# Fitting a minibinder to a helical face of a UrcA family protein

A phenylalanine projects from a helix in the middle of this site on the target, a UrcA family protein from Commensalibacter. Lysines and an aspartate lie close by, so the 69-residue minibinder faces a mixture of greasy and charged surfaces. All the structures here are computed models, and the binding outcomes are predictions drawn from them, not measurements.

Target: MRKRIWFNLFLCSFIVTSPVFAQTNDKKAVFLLDSHLQILFKVLNSKPDIISKTCMDSLKKLRALKEQIKRTPSDSDTQQDINIAMLKDLYTNSIQFCTTDVQNICSHRVEPNIRIECKNLSFQN

Starting binder: SVPSLEELEAAFDAVEPLVNKLKELIESGSDDEEKKEELYNQIKMIMMMFAGMDPDDADFQIQMLLQDQ

The two are predicted to dock like this:
Amino acid sequence: MRKRIWFNLFLCSFIVTSPVFAQTNDKKAVFLLDSHLQILFKVLNSKPDIISKTCMDSLKKLRALKEQIKRTPSDSDTQQDINIAMLKDLYTNSIQFCTTDVQNICSHRVEPNIRIECKNLSFQN
Amino acid sequence: SVPSLEELEAAFDAVEPLVNKLKELIESGSDDEEKKEELYNQIKMIMMMFAGMDPDDADFQIQMLLQDQ
């Protein structure tokens, strides 16, 4: 007499707690930081003569890193993780330092297209 | 107009499956270069049009996404 177990249903063991929180991976974080900085650039480019040295120096460091990565693509997961960590740092610093300059620009009279960008960044003028 | 955070997240969610398909073609050693270029250009267009990236930044983001193992 053969017993066939043709299903493995555990009615009592199915308390599944799925993470319902939005998960941010490192690639998504870099993408969003870059997009944020591009918005800041639209405002910064309207008044390039008043950009602080701190903001400018941070952007030069970020550009140098991005160029280095483009020339020397990662050949391992470890190098990719290092590159992502450095990018997140430099993007965050650039956003931090350059936001002060953007706030200053947006606090004065600006062209209508720049005023739209200022409003979208939640700065008043 | 400037995309909202929600629109930026939606743009990323739209490009991610296309990047995965392009990675599959590359990793499988496919010689369908026309399909690879088509996918690359689709990804780039979404980044430029919906995430507000200039072409050089879009290329950089695609490179970062493709290098992931």

That phenylalanine, target F31, is initially surrounded by binder F12, M47, A51 and M53. The binder's first helix runs past target K28, L32 and S35, while its third reaches target K66, I69, K70 and L87. Every edit is to the binder, and each mutant is made from the running best.

## The third helix and the loops

In the calculations, M64→L appears to boost binding. The methionine, on the third helix, rests against target L87 and makes a backbone hydrogen bond to target Q80. Leucine keeps both, adding contact with target I84 and a backbone hydrogen bond to target K27. Its branched shape probably fits this hydrophobic patch more snugly, and L64 is carried forward.

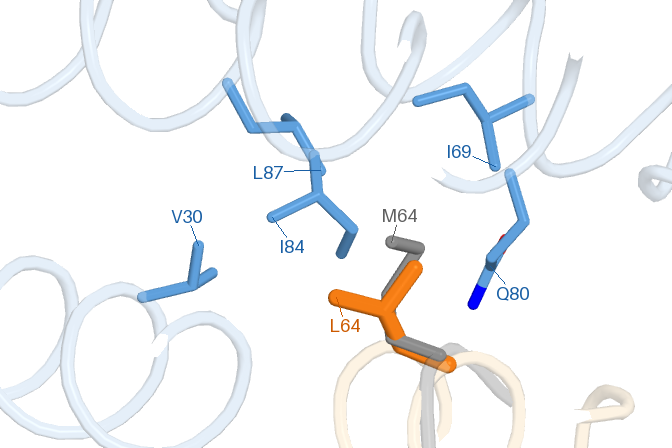
M64→L near target Q80, I84 and L87, with the old side chain gray, the new one orange and target residues blue. Here and below, any dashes link polar atoms that lie close in one sampled model; only those that persist from model to model count as bonds in the text.

For V2→I with Q61→H, the prediction is affinity-neutral. In the N-terminal loop, isoleucine still touches target I39 and E117 but loses N120. Binder Q61, which by now leans on target F31, gives way to a histidine that also reaches target V30 and hydrogen bonds to D34. The extra contacts bring no net benefit, and neither edit is kept.

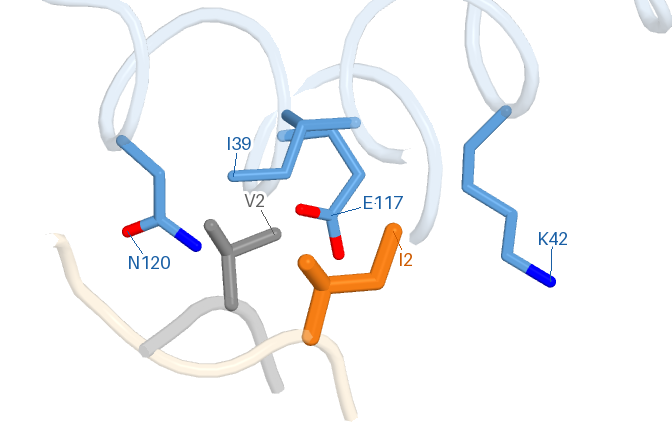
V2→I beside target I39, K42, E117 and N120.

Given F60→S, the mutant is expected to fall short of the running best in binding. The phenylalanine lies against target I69, L87, K66 and K70; lysines can offer a ring their long hydrocarbon stems. Serine is probably too small and polar to cover this surface, and the model cannot place the mutant reliably.

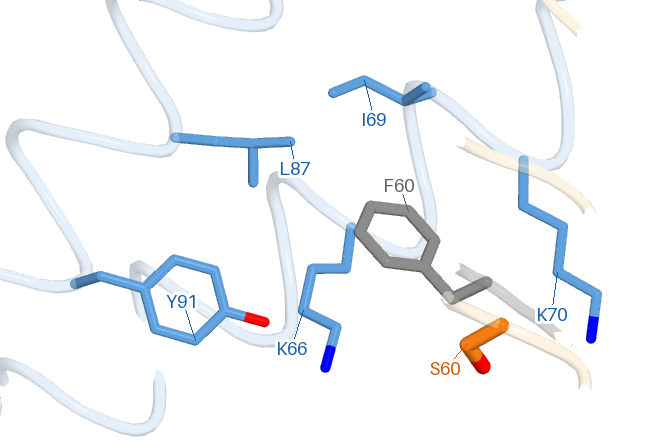
F60→S among target K66, I69, K70 and L87.

Per the model, M53→I with L64→W probably impairs recognition severely. Beforehand, M53 touches target F31 and L64 sits against target I84 and L87; afterwards, no dependable arrangement emerges. Tryptophan may be too bulky for the leucine's space, though this pair cannot separate the two edits.

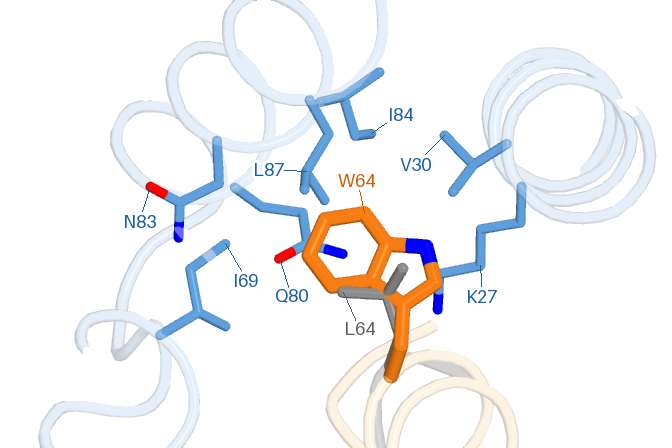
L64→W with target K27, Q80, I84 and L87.

The next mutant combines F60→I and L64→K, and the predicted outcome is a steep decline in binding. Both original side chains meet target L87, within the patch that includes I69 and I84. With the docking now uncertain, there are no new contacts to inspect. Removing a ring while bringing a charge onto a greasy surface is a plausible cause.

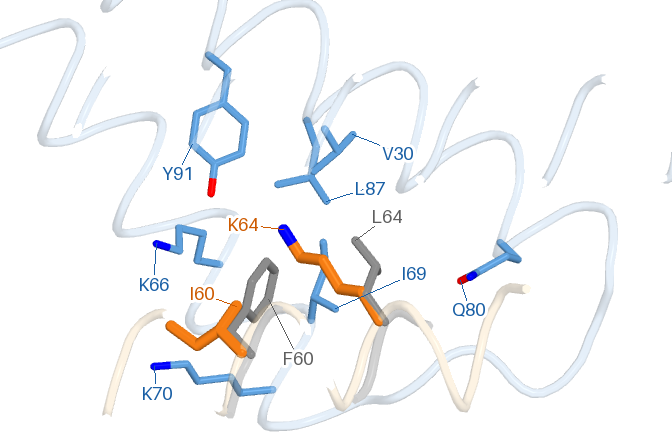
L64→K and F60→I, laid onto the earlier design's pose, near target I69, Q80 and L87.

## Around the target's D34 and K66

On its own, Q61→H appears neutral in the calculations. Histidine again keeps the contact with target F31, adds V30 and hydrogen bonds to D34. Such a bond may only repay the cost of stripping water from its partners, and Q61 stays.

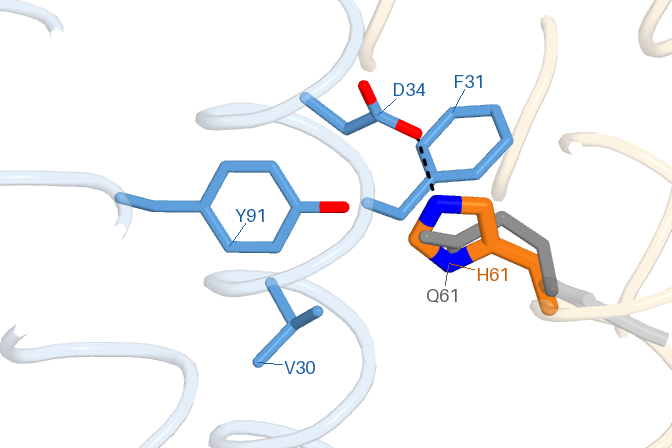
Q61→H beside target V30, F31 and D34.

D57→T with Q61→N is also predicted to be affinity-neutral. Binder D57 has a salt bridge to target K66 and a hydrogen bond to Q38, but sits near the similarly negative target D34. Threonine gives up the attractions and the repulsion alike, simply resting on D34 and Q38. Asparagine keeps touching target F31 and hydrogen bonds to D34. Gains and losses may cancel, and the running best stands.

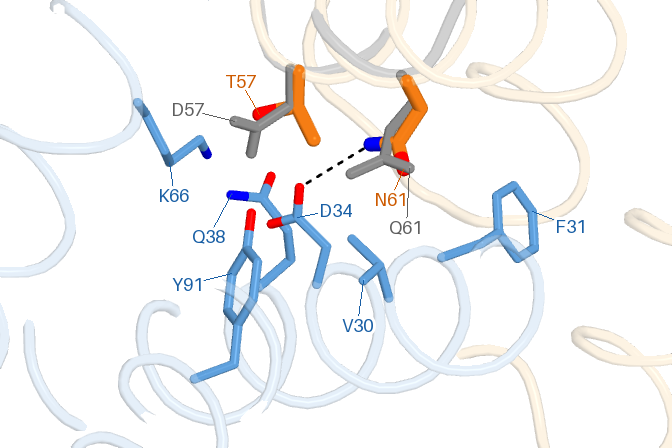
D57→T and Q61→N with target F31, D34, Q38 and K66.

With Q61→Y, expected binding falls far short of the running best. The glutamine lies against target F31, whereas the tyrosine mutant has no trustworthy placement. Since histidine and asparagine are tolerated here, the likely problem is that this larger ring does not fit.

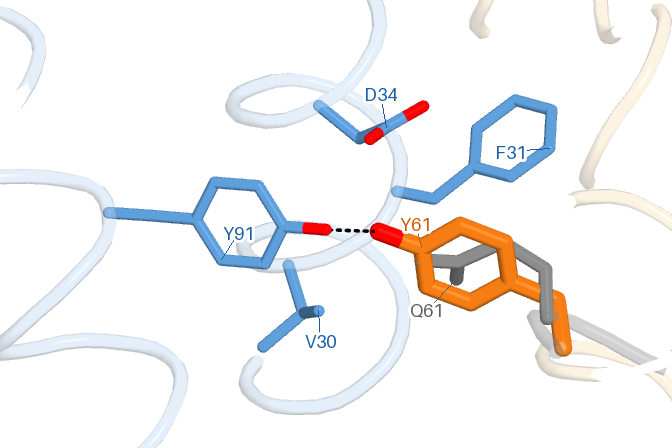
Q61→Y among target V30, F31, D34 and Y91.

According to the model, F60→Y probably impairs recognition. Tyrosine still touches target K66 and hydrogen bonds to its backbone, but loses I69, K70 and L87. The bond from binder D57 to target Q38 goes too. Satisfying the added hydroxyl seems to draw the ring off its hydrophobic seat, so F60 stays.

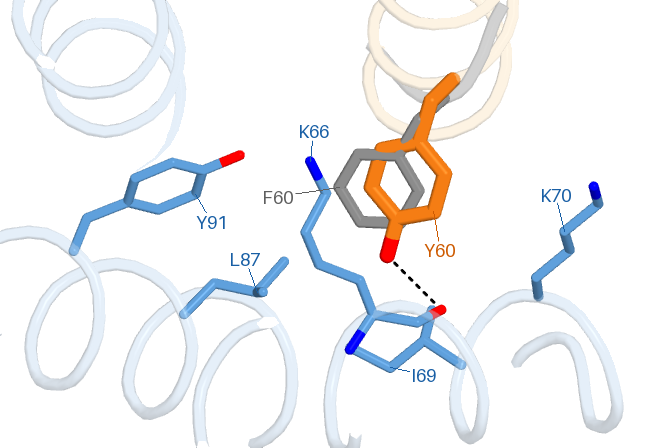
F60→Y near target K66, I69, K70 and L87.

## The loops and the C-terminal tail

Pairing V2→I with M53→F gives a predicted improvement in binding. Isoleucine keeps the valine's contacts with target I39, E117 and N120 and adds I116. Where methionine touches only target F31, phenylalanine spreads across F31, D34 and S35, and binder Q61 gains a hydrogen bond to D34. The earlier neutral result involving V2→I hints that the ring matters more, but M53→F is not tested alone. Both edits are carried forward.

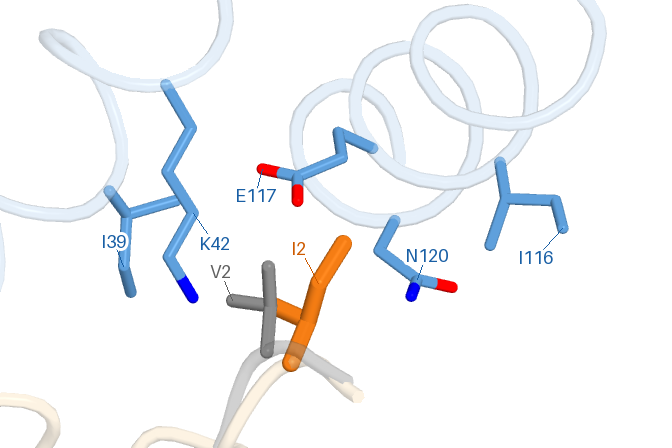
V2→I with target I39, I116, E117 and N120.

As computed, D68→S with Q69→N appears to boost binding. Serine gives up the aspartate's salt bridge to target K27 and only grazes D77 and Q80. At position 69, glutamine scarcely reaches target D77, whereas asparagine settles against it and hydrogen bonds to K27. The tail may benefit from shedding a negative charge near D77 while still engaging the lysine. Both edits join the running best.

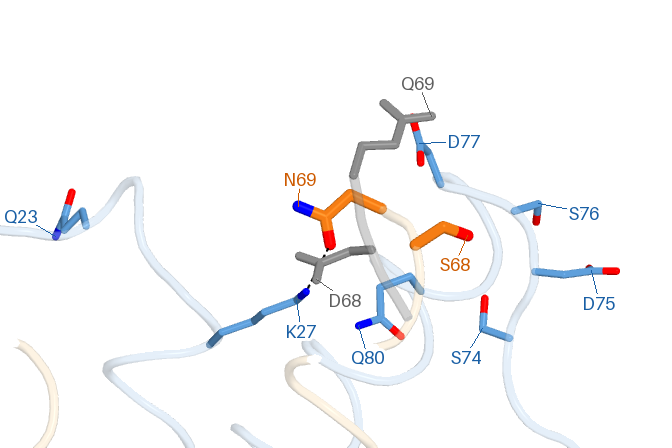
D68→S and Q69→N near target K27, D77 and Q80.

## Along the target helix that carries F31

The prediction for F12→I with Q63→W is strongly affinity-reducing. On the first helix, isoleucine keeps target F31 but trades K28 for L32. Binder E9 loses its contacts with both K28 and L32, and the salt bridge to K28 passes from binder D13 to E16. Tryptophan leans on target I69 and K70, which glutamine only brushes. The first helix may be sitting less well, though either edit could be responsible.

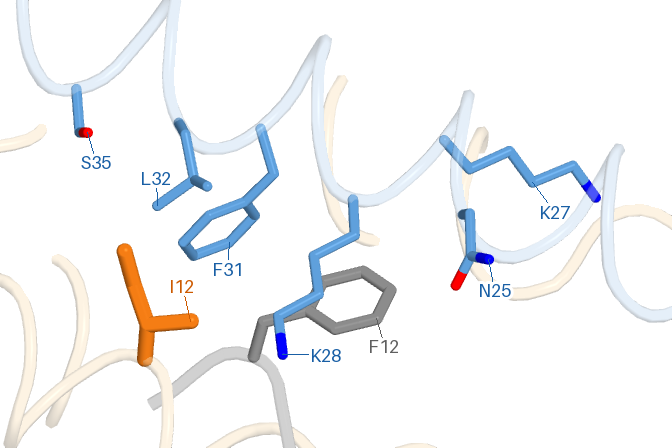
F12→I beside target K27, K28, F31 and L32.

Given I2→N and F53→I, the mutant is expected to bind about as well as the running best. Position 2, at this point touching only target N120, switches to I39 and hydrogen bonds with K42 and E117. Position 53 keeps target F31 but loses D34 and S35, so the edits may offset each other. Neither is kept, but tolerance of I53 here makes W64 the likelier culprit in their earlier pairing.

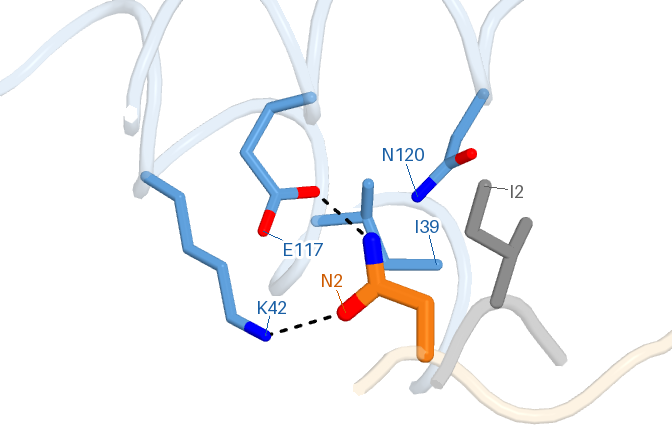
I2→N with target I39, K42, E117 and N120.

Per the model, E9→R with F60→Y probably does severe harm to recognition. E9 normally lies along target K28 and L32, and F60 covers the patch around target I69, but this mutant finds no convincing bound position. Tyrosine is already unfavorable alone, and arginine may add repulsion from K28.

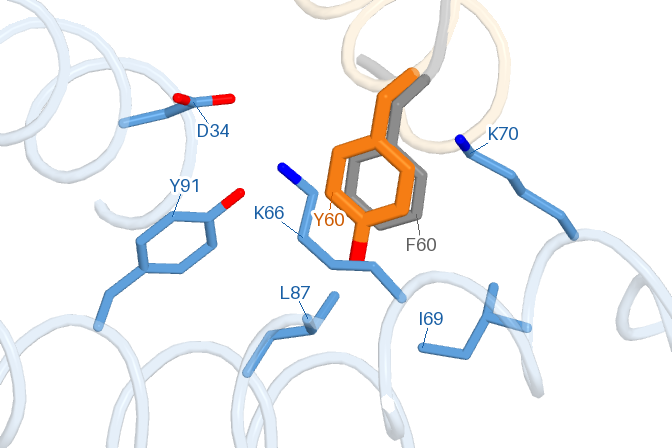
F60→Y, laid onto the earlier design's pose, among target K66, I69, K70 and L87.

Next come L5→Q and D57→T, and the computed outcome is better binding. L5 has no lasting contact at this stage, and glutamine only skims target L32. Threonine sacrifices the salt bridge to target K66 and removes the charge beside D34, this time keeping the hydrogen bond to Q38. The backbone of binder D54 also bonds to Q38. Relief of repulsion may help, although T57 brought no gain alongside N61 and is not isolated here. Both edits are kept.

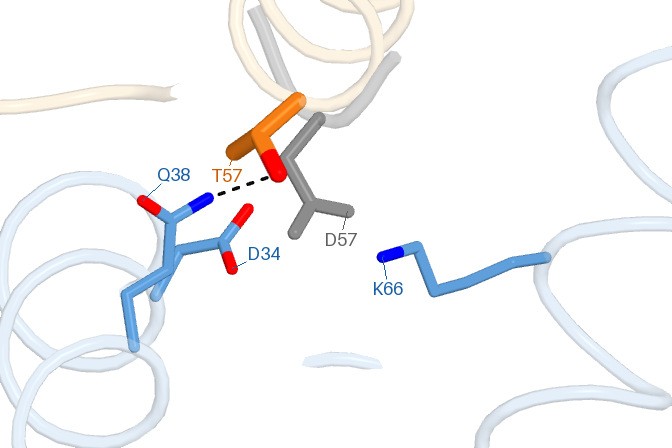
D57→T beside target D34, Q38 and K66.

In the calculations, E9→W with F53→E appears to compromise binding badly. Tryptophan touches target K28 and L32, just as E9 does. At position 53, the ring's contacts with target F31, D34 and S35 give way to a negative charge near D34, and backbone hydrogen bonds to target S35 and Q38 disappear. Repulsion and lost packing are the natural reading, though the tryptophan may contribute.

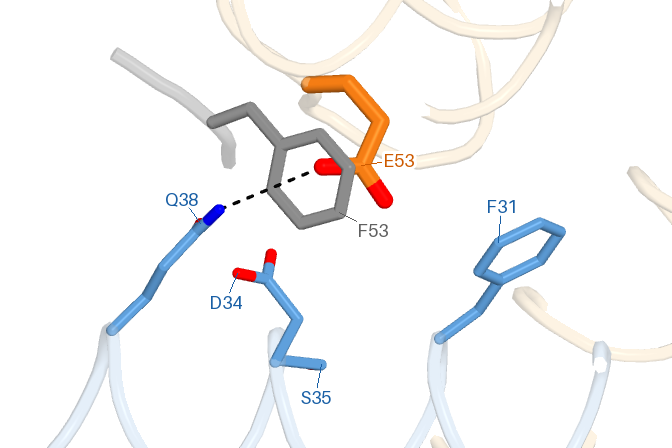
F53→E near target F31, D34, S35 and Q38.

L8→F comes out as affinity-neutral in the prediction. The larger side chain on the first helix keeps target S35 and exchanges L32 for I39. Binder A11 gains contact with target F31, while backbone bonds to target S35 and Q38 are lost. It looks like an even trade, and L8 stays.

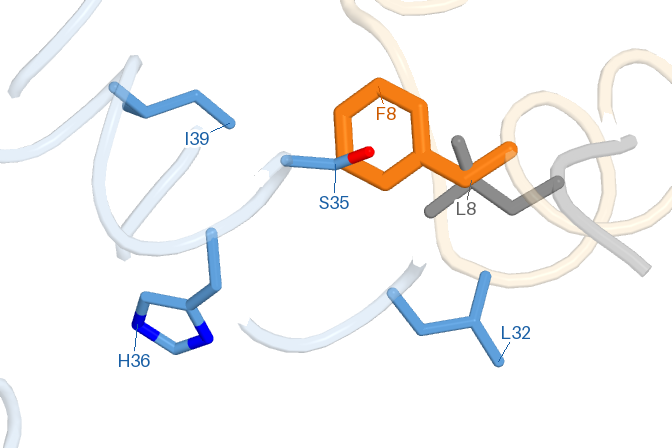
L8→F with target L32, S35, H36 and I39.

## The second helix

With F50→Y, the mutant is expected to match the running best in binding. Neither ring makes sustained contact with the target, which probably explains why the hydroxyl matters so little. The edit is not kept.

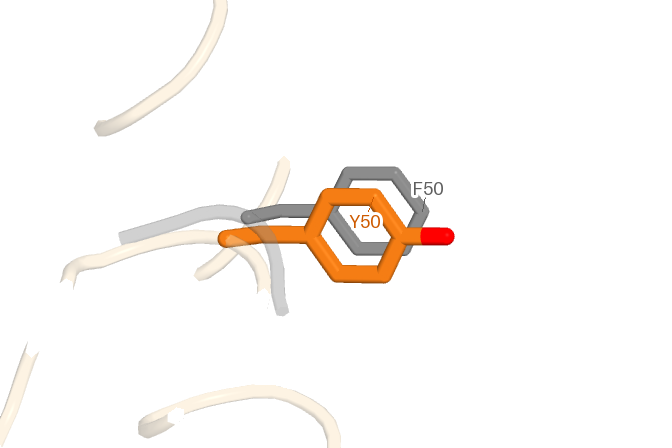
F50→Y, with no target residue close enough to be drawn.

## The whole interface

The best design carries V2→I, L5→Q, M53→F, D57→T, M64→L, D68→S and Q69→N. It is predicted to bind far better than the starting binder, and its interface is modelled with confidence.

Final binder: SIPSQEELEAAFDAVEPLVNKLKELIESGSDDEEKKEELYNQIKMIMMMFAGFDPDTADFQIQLLLQSN

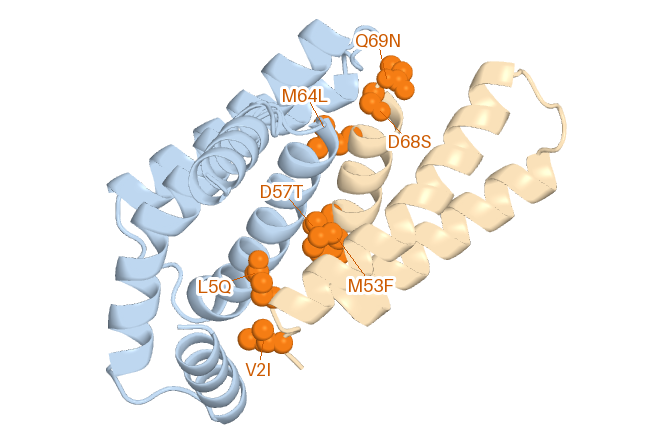
The final complex, with the target pale blue, the binder pale orange and side chains that differ from the start as orange spheres.

The predictions favor a binder that covers two hydrophobic areas. The patch around target I69, I84 and L87 is best served by phenylalanine at binder position 60 and leucine at 64, both supported by single edits. Target F31 is enclosed by binder F12, M47, A51 and F53, although the evidence for the rings at 12 and 53 comes only from paired edits.

Around those areas, the models favor modest, uncharged polar side chains: T57 for target Q38, Q61 or something similarly compact for target D34, and S68 and N69 for target K27 and D77. Binder positions 2, 8 and 50 seem more forgiving. The predictions argue against serine or tyrosine at 60 and tyrosine at 61 and, less directly, against great bulk or a positive charge at 64 and a negative charge at 53, beside target D34.